Minibinder variants against a MmcQ/YjbR family DNA-binding protein

The target is a MmcQ/YjbR family DNA-binding protein from Gammaproteobacteria.

Target sequence: MDIPALKAYCESLVGIRHDTKWGGVDVYSVHQTKMVCIFYDGGKMACKVPEDLFIMMAGIPGCRPAPHLARAGWIEFGEHCPLPTDELQNIISRSWHLVVNKLPKYVQNALRPGTLDAS

Starting binder sequence: QAPPVDVDLFLDRLRIALERIRGRAVQEAIVDRFSRLLRRLAPDLVSLRVRIEPLGGRLRVEFDYELRDGTRRRVAFEVRSRPN

Predicted starting complex, target first:
Amino acid sequence: MDIPALKAYCESLVGIRHDTKWGGVDVYSVHQTKMVCIFYDGGKMACKVPEDLFIMMAGIPGCRPAPHLARAGWIEFGEHCPLPTDELQNIISRSWHLVVNKLPKYVQNALRPGTLDAS
Amino acid sequence: QAPPVDVDLFLDRLRIALERIRGRAVQEAIVDRFSRLLRRLAPDLVSLRVRIEPLGGRLRVEFDYELRDGTRRRVAFEVRSRPN
Repeated sequence: MDIPALKAYCESLVGIRHDTKWGGVDVYSVHQTKMVCIFYDGGKMACKVPEDLFIMMAGIPGCRPAPHLARAGWIEFGEHCPLPTDELQNIISRSWHLVVNKLPKYVQNALRPGTLDAS
Repeated sequence: QAPPVDVDLFLDRLRIALERIRGRAVQEAIVDRFSRLLRRLAPDLVSLRVRIEPLGGRLRVEFDYELRDGTRRRVAFEVRSRPN
């Protein structure tokens, strides 16, 4: 996995904040502490996937239910995960939408990039 | 290094995901997305043909595939499906 490219992609998402926690875990979140994507030591990544795709995603070689986060619908993508960078970026984007869609509507509206100003 | 993709296992997990989904348009999009992904994950996959047939309240999905070593297989299943 190309971790630098995936981190840069996370940073491009609207409303993202980056924190480093627990001595080296990079956490990307929206609206205070609502996690979208995390990066572990050892070249691992985890993020939320759609409930109806959880079993499918967990079954991909190099992937598994994320430790401590599986009941929240998170998948860990291991160092040797065969998914290409563009698919992992799509998965991160879908995680952002899943997290944002559960936020209060006024928060969702503040996170939308296409404002309705006269421009 | 990731372990080799087992095509039959991948397709069985796809079937399981489709069983959890009732919307036909979503089911068809998922079949298309993961068929494209399978071609990228399994470089020994020489060909993969996908057929989707709506059958009233069900969706029939059929995969015909061939591997570089000459292995040829067909996997078919039906899932419950709601028309759009």

Every structure and effect on binding described here is computed rather than measured.

Step 1 applies A2W and F34M to the starting binder, the current lead. Its A2, in the N-terminal loop, touches target H80, and F34, on helix 2, rests against target L53, M56 and M57. The calculation strongly disfavors the pair. No reliable bound arrangement emerges, so any reason is an inference: tryptophan may crowd the loop, or flexible methionine may cover the hydrophobic patch less well than a ring.

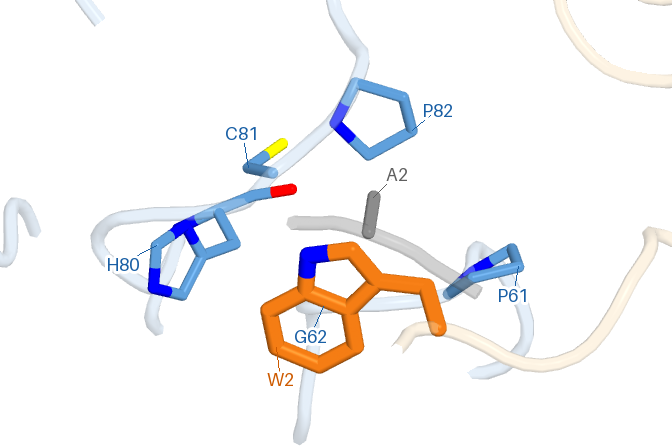
A2W near target P61, H80 and P82, with the old side chain gray, the new one orange and target residues blue. Throughout, dashed lines are the polar contacts of just the one model drawn; only those that persist from model to model count as bonds in the text.

Step 2 makes P4Y and R33K. Loop residue P4 grazes target P61, while R33 on helix 2 forms a salt bridge with target E87 and lies against the like-charged R94. The result is a large predicted loss. The binder's placement becomes uncertain, perhaps because the shorter lysine reaches E87 less easily.

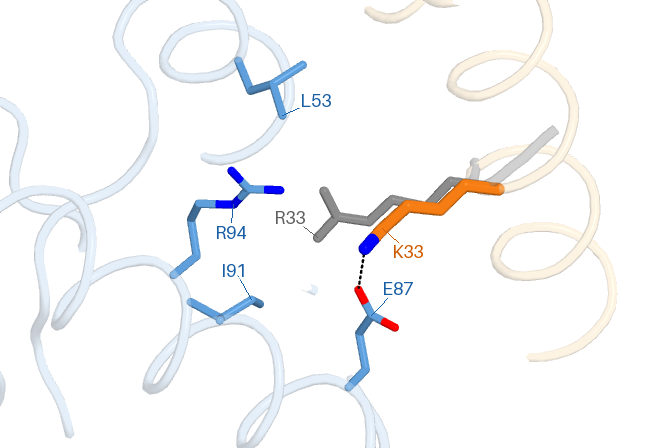
R33K beside target L53, E87, I91 and R94.

Step 3 combines Q1S, A2E and L41F. At the N-terminus, A2 touches target H80 and Q1 brushes it, while L41 on helix 2 meets target P82 and L83. The edits are predicted to destabilize the complex greatly. No new contacts can be trusted, though a rigid ring may fit poorly in the space leucine occupies.

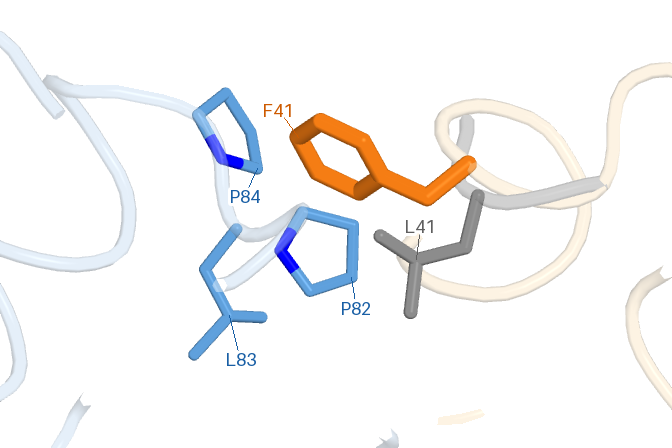
L41F overlaid on the current lead's pose, near target P82, L83 and P84.

Step 4 tries A2P, L11F and L37I. A2 contacts target H80, L11 on helix 1 has no steady partner, and L37 on helix 2 sits against target L83. The modelled interface deteriorates sharply, leaving no dependable pose. Isoleucine branches close to the backbone and might pack differently at 37, but the three effects cannot be separated.

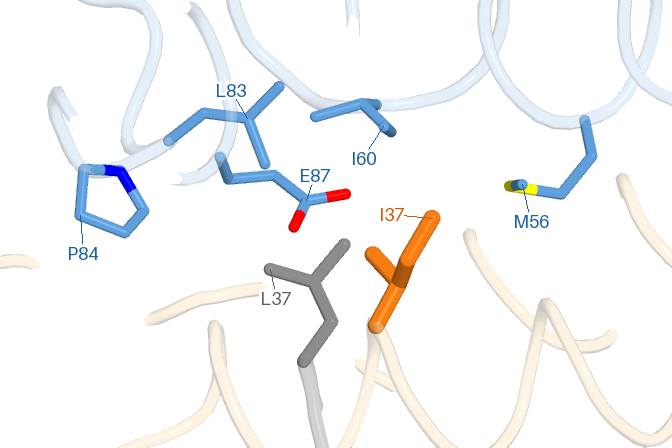
L37I among target M56, I60, L83 and E87.

Step 5 pairs P4I with F10W. P4 only skims target P61, whereas F10 on helix 1 leans on target M56. This is predicted to be very harmful. The variant cannot be placed with confidence, possibly because the larger indole holds helix 1 away from the target.

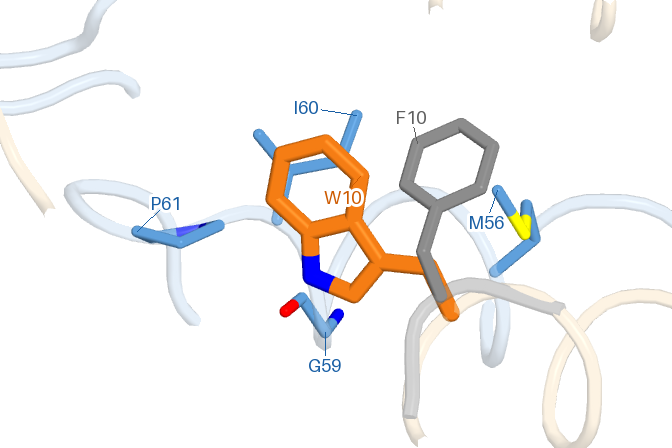
F10W overlaid on the current lead's pose, near target M56, G59, I60 and P61.

Step 6 introduces A17H, F34Y and L37I. A17 on helix 1 lightly touches target D52, L53 and M56, F34 covers the patch around M56, and L37 meets target L83. A large predicted loss follows, with the bound geometry unresolved. Histidine and tyrosine both bring polar groups toward hydrophobic side chains, where burying them could be costly.

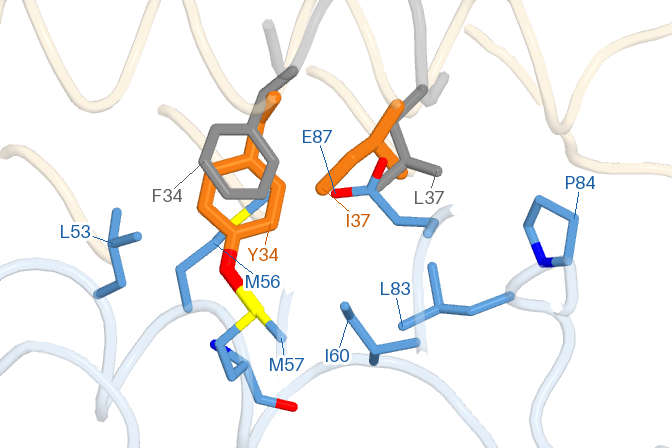
F34Y and L37I with target L53, M56, M57 and L83.

Step 7 makes P3L, R20I and I30M. Loop residue P3 rests on target P61, R20 on helix 1 pairs with target E51, and I30 on helix 2 touches target L53. The calculation disfavors the set and gives no reliable pose. Isoleucine cannot keep the salt bridge to E51, which is one plausible cost.

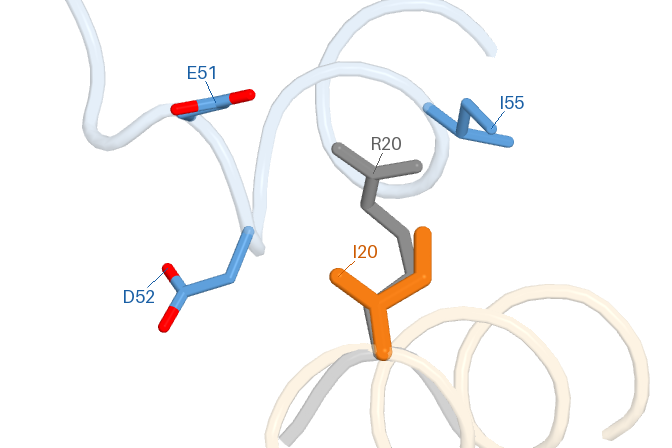
R20I overlaid on the current lead's pose, near target E51, D52 and I55.

Step 8 brings together L14F, R20K and R40M. On helix 1, L14 contacts target M56 and R20 pairs with target E51. R40 on helix 2 lies on target P84 and forms a salt bridge with D86. The modelled interface deteriorates badly, and its contacts become uncertain. Lysine keeps a positive charge but methionine does not, so losing the D86 pairing may contribute, as may extra bulk at 14.

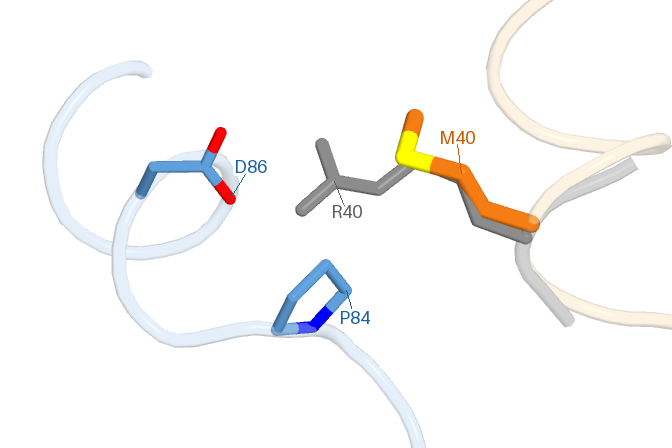
R40M overlaid on the current lead's pose, near target P84 and D86.

Step 9 tests P3Q, R13Y and I21Y. P3 touches target P61, R13 on helix 1 lies across target M56 and G59, and loop residue I21 meets target D52. These edits are predicted to be strongly destabilizing. No convincing placement remains, and the stiff tyrosine rings may follow the surface less well than the side chains they replace.

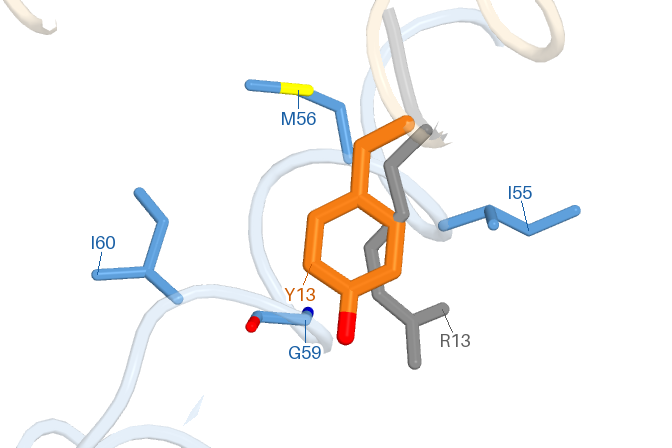
R13Y overlaid on the current lead's pose, near target I55, M56, G59 and I60.

Step 10 combines A2P and L41I. A2 sits against target H80, and L41 against target P82 and L83. The result is a large predicted gain, and this variant becomes the current lead. P2 keeps H80 and also reaches target P61 and G62, while I41 retains both of leucine's partners. Proline may stiffen the loop and add packing surface. A2P is also part of the loss in step 4, however, so either its companions there are costly or L41I matters here.

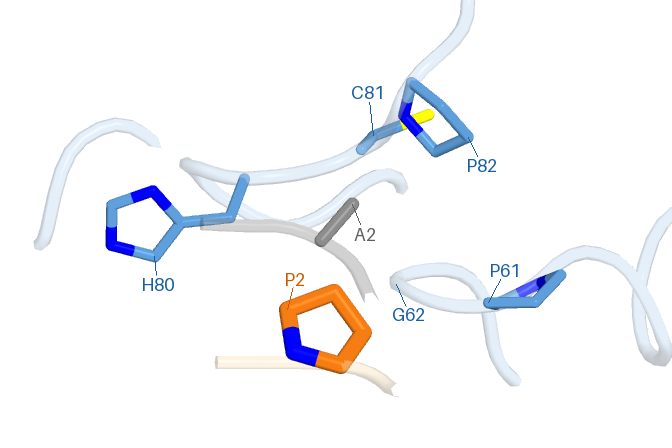
A2P beside target P61, G62 and H80.

Step 11 makes A17V and R39E. A17 just reaches target D52 and L53, and R39 on helix 2 has no lasting target contact. The pair is heavily disfavored by the calculation. With no trustworthy pose, the contacts do not show whether the added bulk or the charge reversal is responsible.

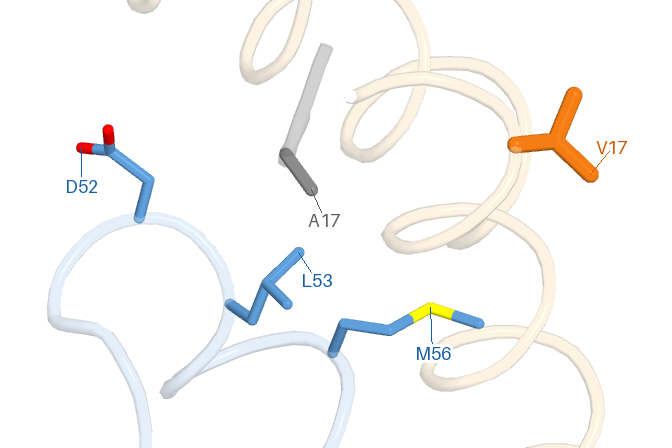
A17V overlaid on the current lead's pose, near target D52, L53 and M56.

Step 12 changes neighbors on helix 2 with R33K and F34L. R33 pairs with target E87, and F34 covers target L53, M56 and M57. The change is predicted to be very harmful, and the binding mode is left undefined. Charge and hydrophobicity are conserved, which suggests that arginine's reach, the aromatic ring or both are important.

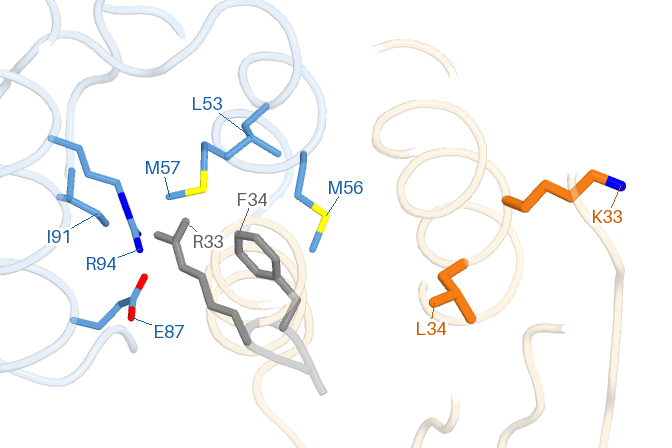
R33K and F34L overlaid on the current lead's pose, near target L53, M56, E87 and R94.

Step 13 applies P2Q, A17M and I30F. P2 touches target P61, G62 and H80, A17 grazes target D52 and L53, and I30 rests on that same leucine. The predicted loss is large, with no dependable contacts to inspect. Glutamine may loosen the loop, or the two enlarged side chains may compete for room near L53.

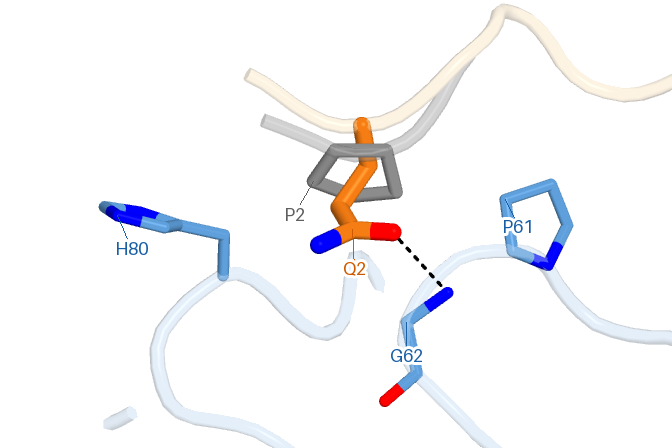
P2Q with target P61, G62 and H80.

Step 14 makes A25G, Q27N and R33A, all on helix 2. Only R33 steadily engages the target, at E87 and R94. The edits are predicted to destabilize the complex severely, and the binder has no clear placement. Alanine removes the like-charge contact with R94 but also the salt bridge to E87, which may matter more. Glycine and asparagine could weaken the helix as well.

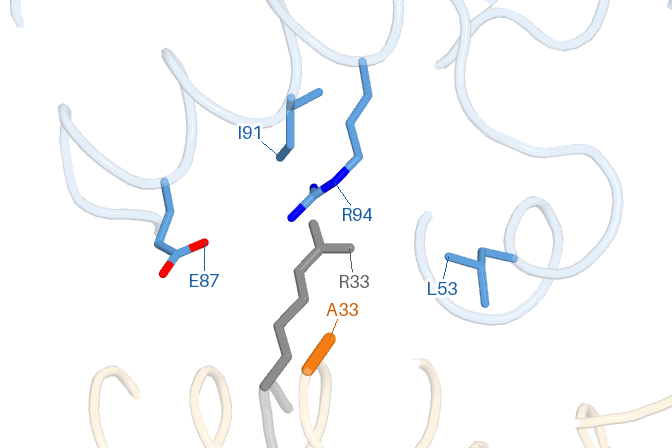
R33A near target L53, E87, I91 and R94.

Step 15 tries P3E, A17V and F34W. P3 rests on target P61, A17 brushes target D52 and L53, and F34 spans target L53, M56 and M57. The modelled interface improves, and all three edits pass into the current lead. V17 now presses against target D52, I55 and M56, while W34 keeps L53 and M56 and E3 only skims P61.

Elsewhere, binder L9 gains target G59, F10 gains target I60, and the hydrogen bond from R13 moves from the backbone of target G59 to that of I55. Binder P2 gives up P61 and G62. Valine plausibly fills space that alanine leaves empty, which would point to R39E in step 11, although neither step isolates A17V.

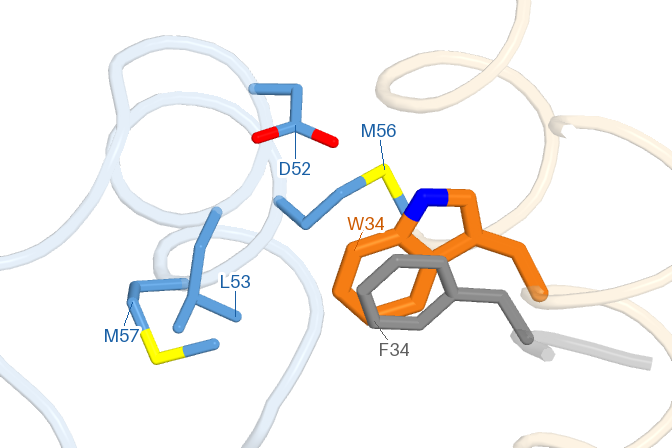
F34W beside target D52, L53, M56 and M57.

Step 16 introduces I30R, W34F and R80P. In the current lead, I30 no longer has a steady target contact, W34 lies on target L53 and M56, and R80 on strand 3 has no regular partner. The calculation favors this variant, which becomes the current lead. R30 forms a salt bridge with target D52, F34 keeps tryptophan's partners, and P80 stays out of steady contact, while binder R20 stops touching target I55. The new charge pair is the most visible explanation, though the other edits may contribute.

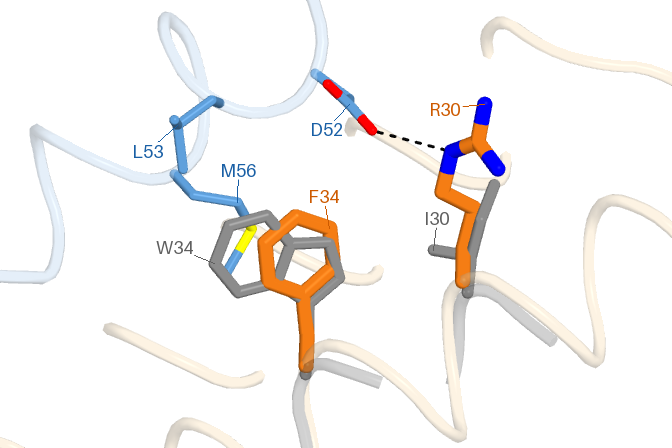
W34F and I30R with target D52, L53 and M56.

Step 17 pairs R13E with R20K. R13 donates a hydrogen bond to the backbone of target I55 and lies along I55, M56 and A58, while R20 pairs with target E51. A large predicted loss results, without a credible pose. Glutamate cannot donate that bond and may be repelled by the acidic residues of this target helix. R20K also appears in the loss at step 8, so it may share the cost.

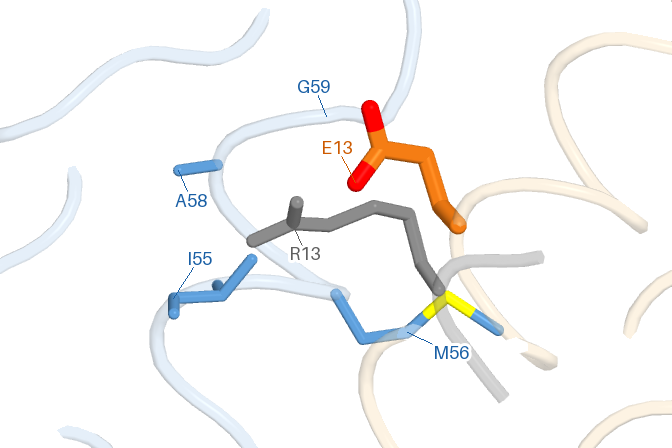
R13E near target I55, M56, A58 and G59.

Step 18 makes R20L, L37W and R40M. R20 pairs with target E51, L37 contacts target L83 and E87, and R40 engages target P84 and D86. The modelled interface deteriorates greatly. The binder shifts, none of the new side chains holds a steady contact, and R33 loses its salt bridge to target E87. Removing two charge pairs while adding a bulky ring probably unseats the helices.

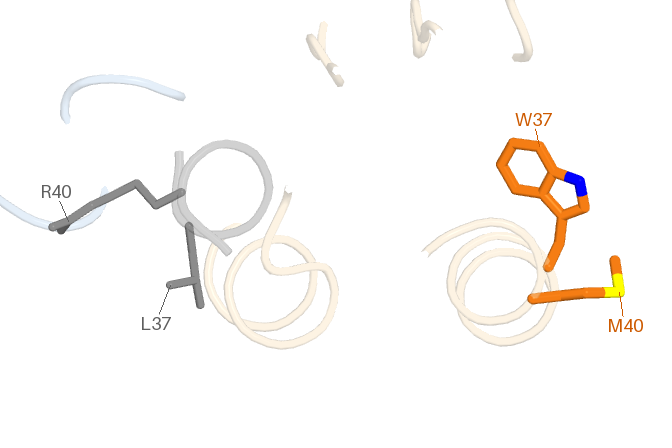
L37W and R40M, with the old binder overlaid on the new pose and no target residue near enough to draw.

The best design overall comes from step 16. It carries A2P, P3E, A17V, I30R, L41I and R80P, has a confidently modelled interface, and represents a large predicted gain over the start.

Final binder sequence: QPEPVDVDLFLDRLRIVLERIRGRAVQEARVDRFSRLLRRIAPDLVSLRVRIEPLGGRLRVEFDYELRDGTRRRVAFEVPSRPN

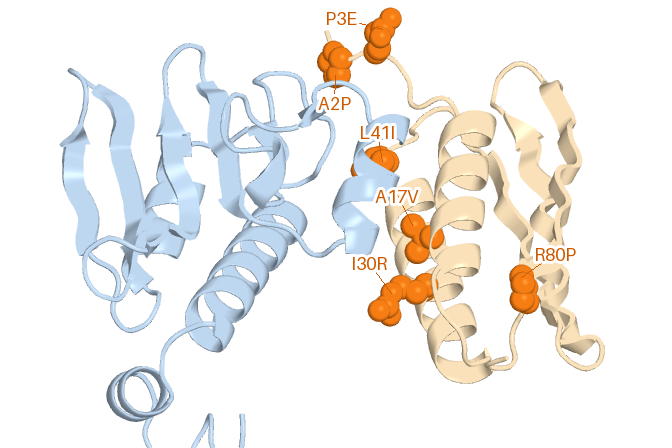
The final complex, with the target pale blue, the binder pale orange and side chains that differ from the start as orange spheres.

The predictions favor a binder that covers target L53, I55, M56 and I60 with hydrophobic side chains: F10, L14, I16 and a compact V17 on helix 1, and an aromatic ring at 34 on helix 2, where both phenylalanine and tryptophan appear in favored variants. Aliphatic L37 and I41 suit the surface around target L83, and P2 rests on target H80. Around this core they favor arginines, with binder R20, R30, R33 and R40 pairing with target E51, D52, E87 and D86 respectively, and R13 bonding to the backbone of target I55.

The calculation disfavors variants that replace the arginine at 13, 20, 33 or 40, including those with lysine at 20 or 33. The same holds for bulkier aromatic residues at 10, 14, 37 or 41, histidine or methionine at 17, isoleucine at 37, and methionine, leucine or tyrosine at 34. Every step changes several residues, so these preferences are inferred from combinations.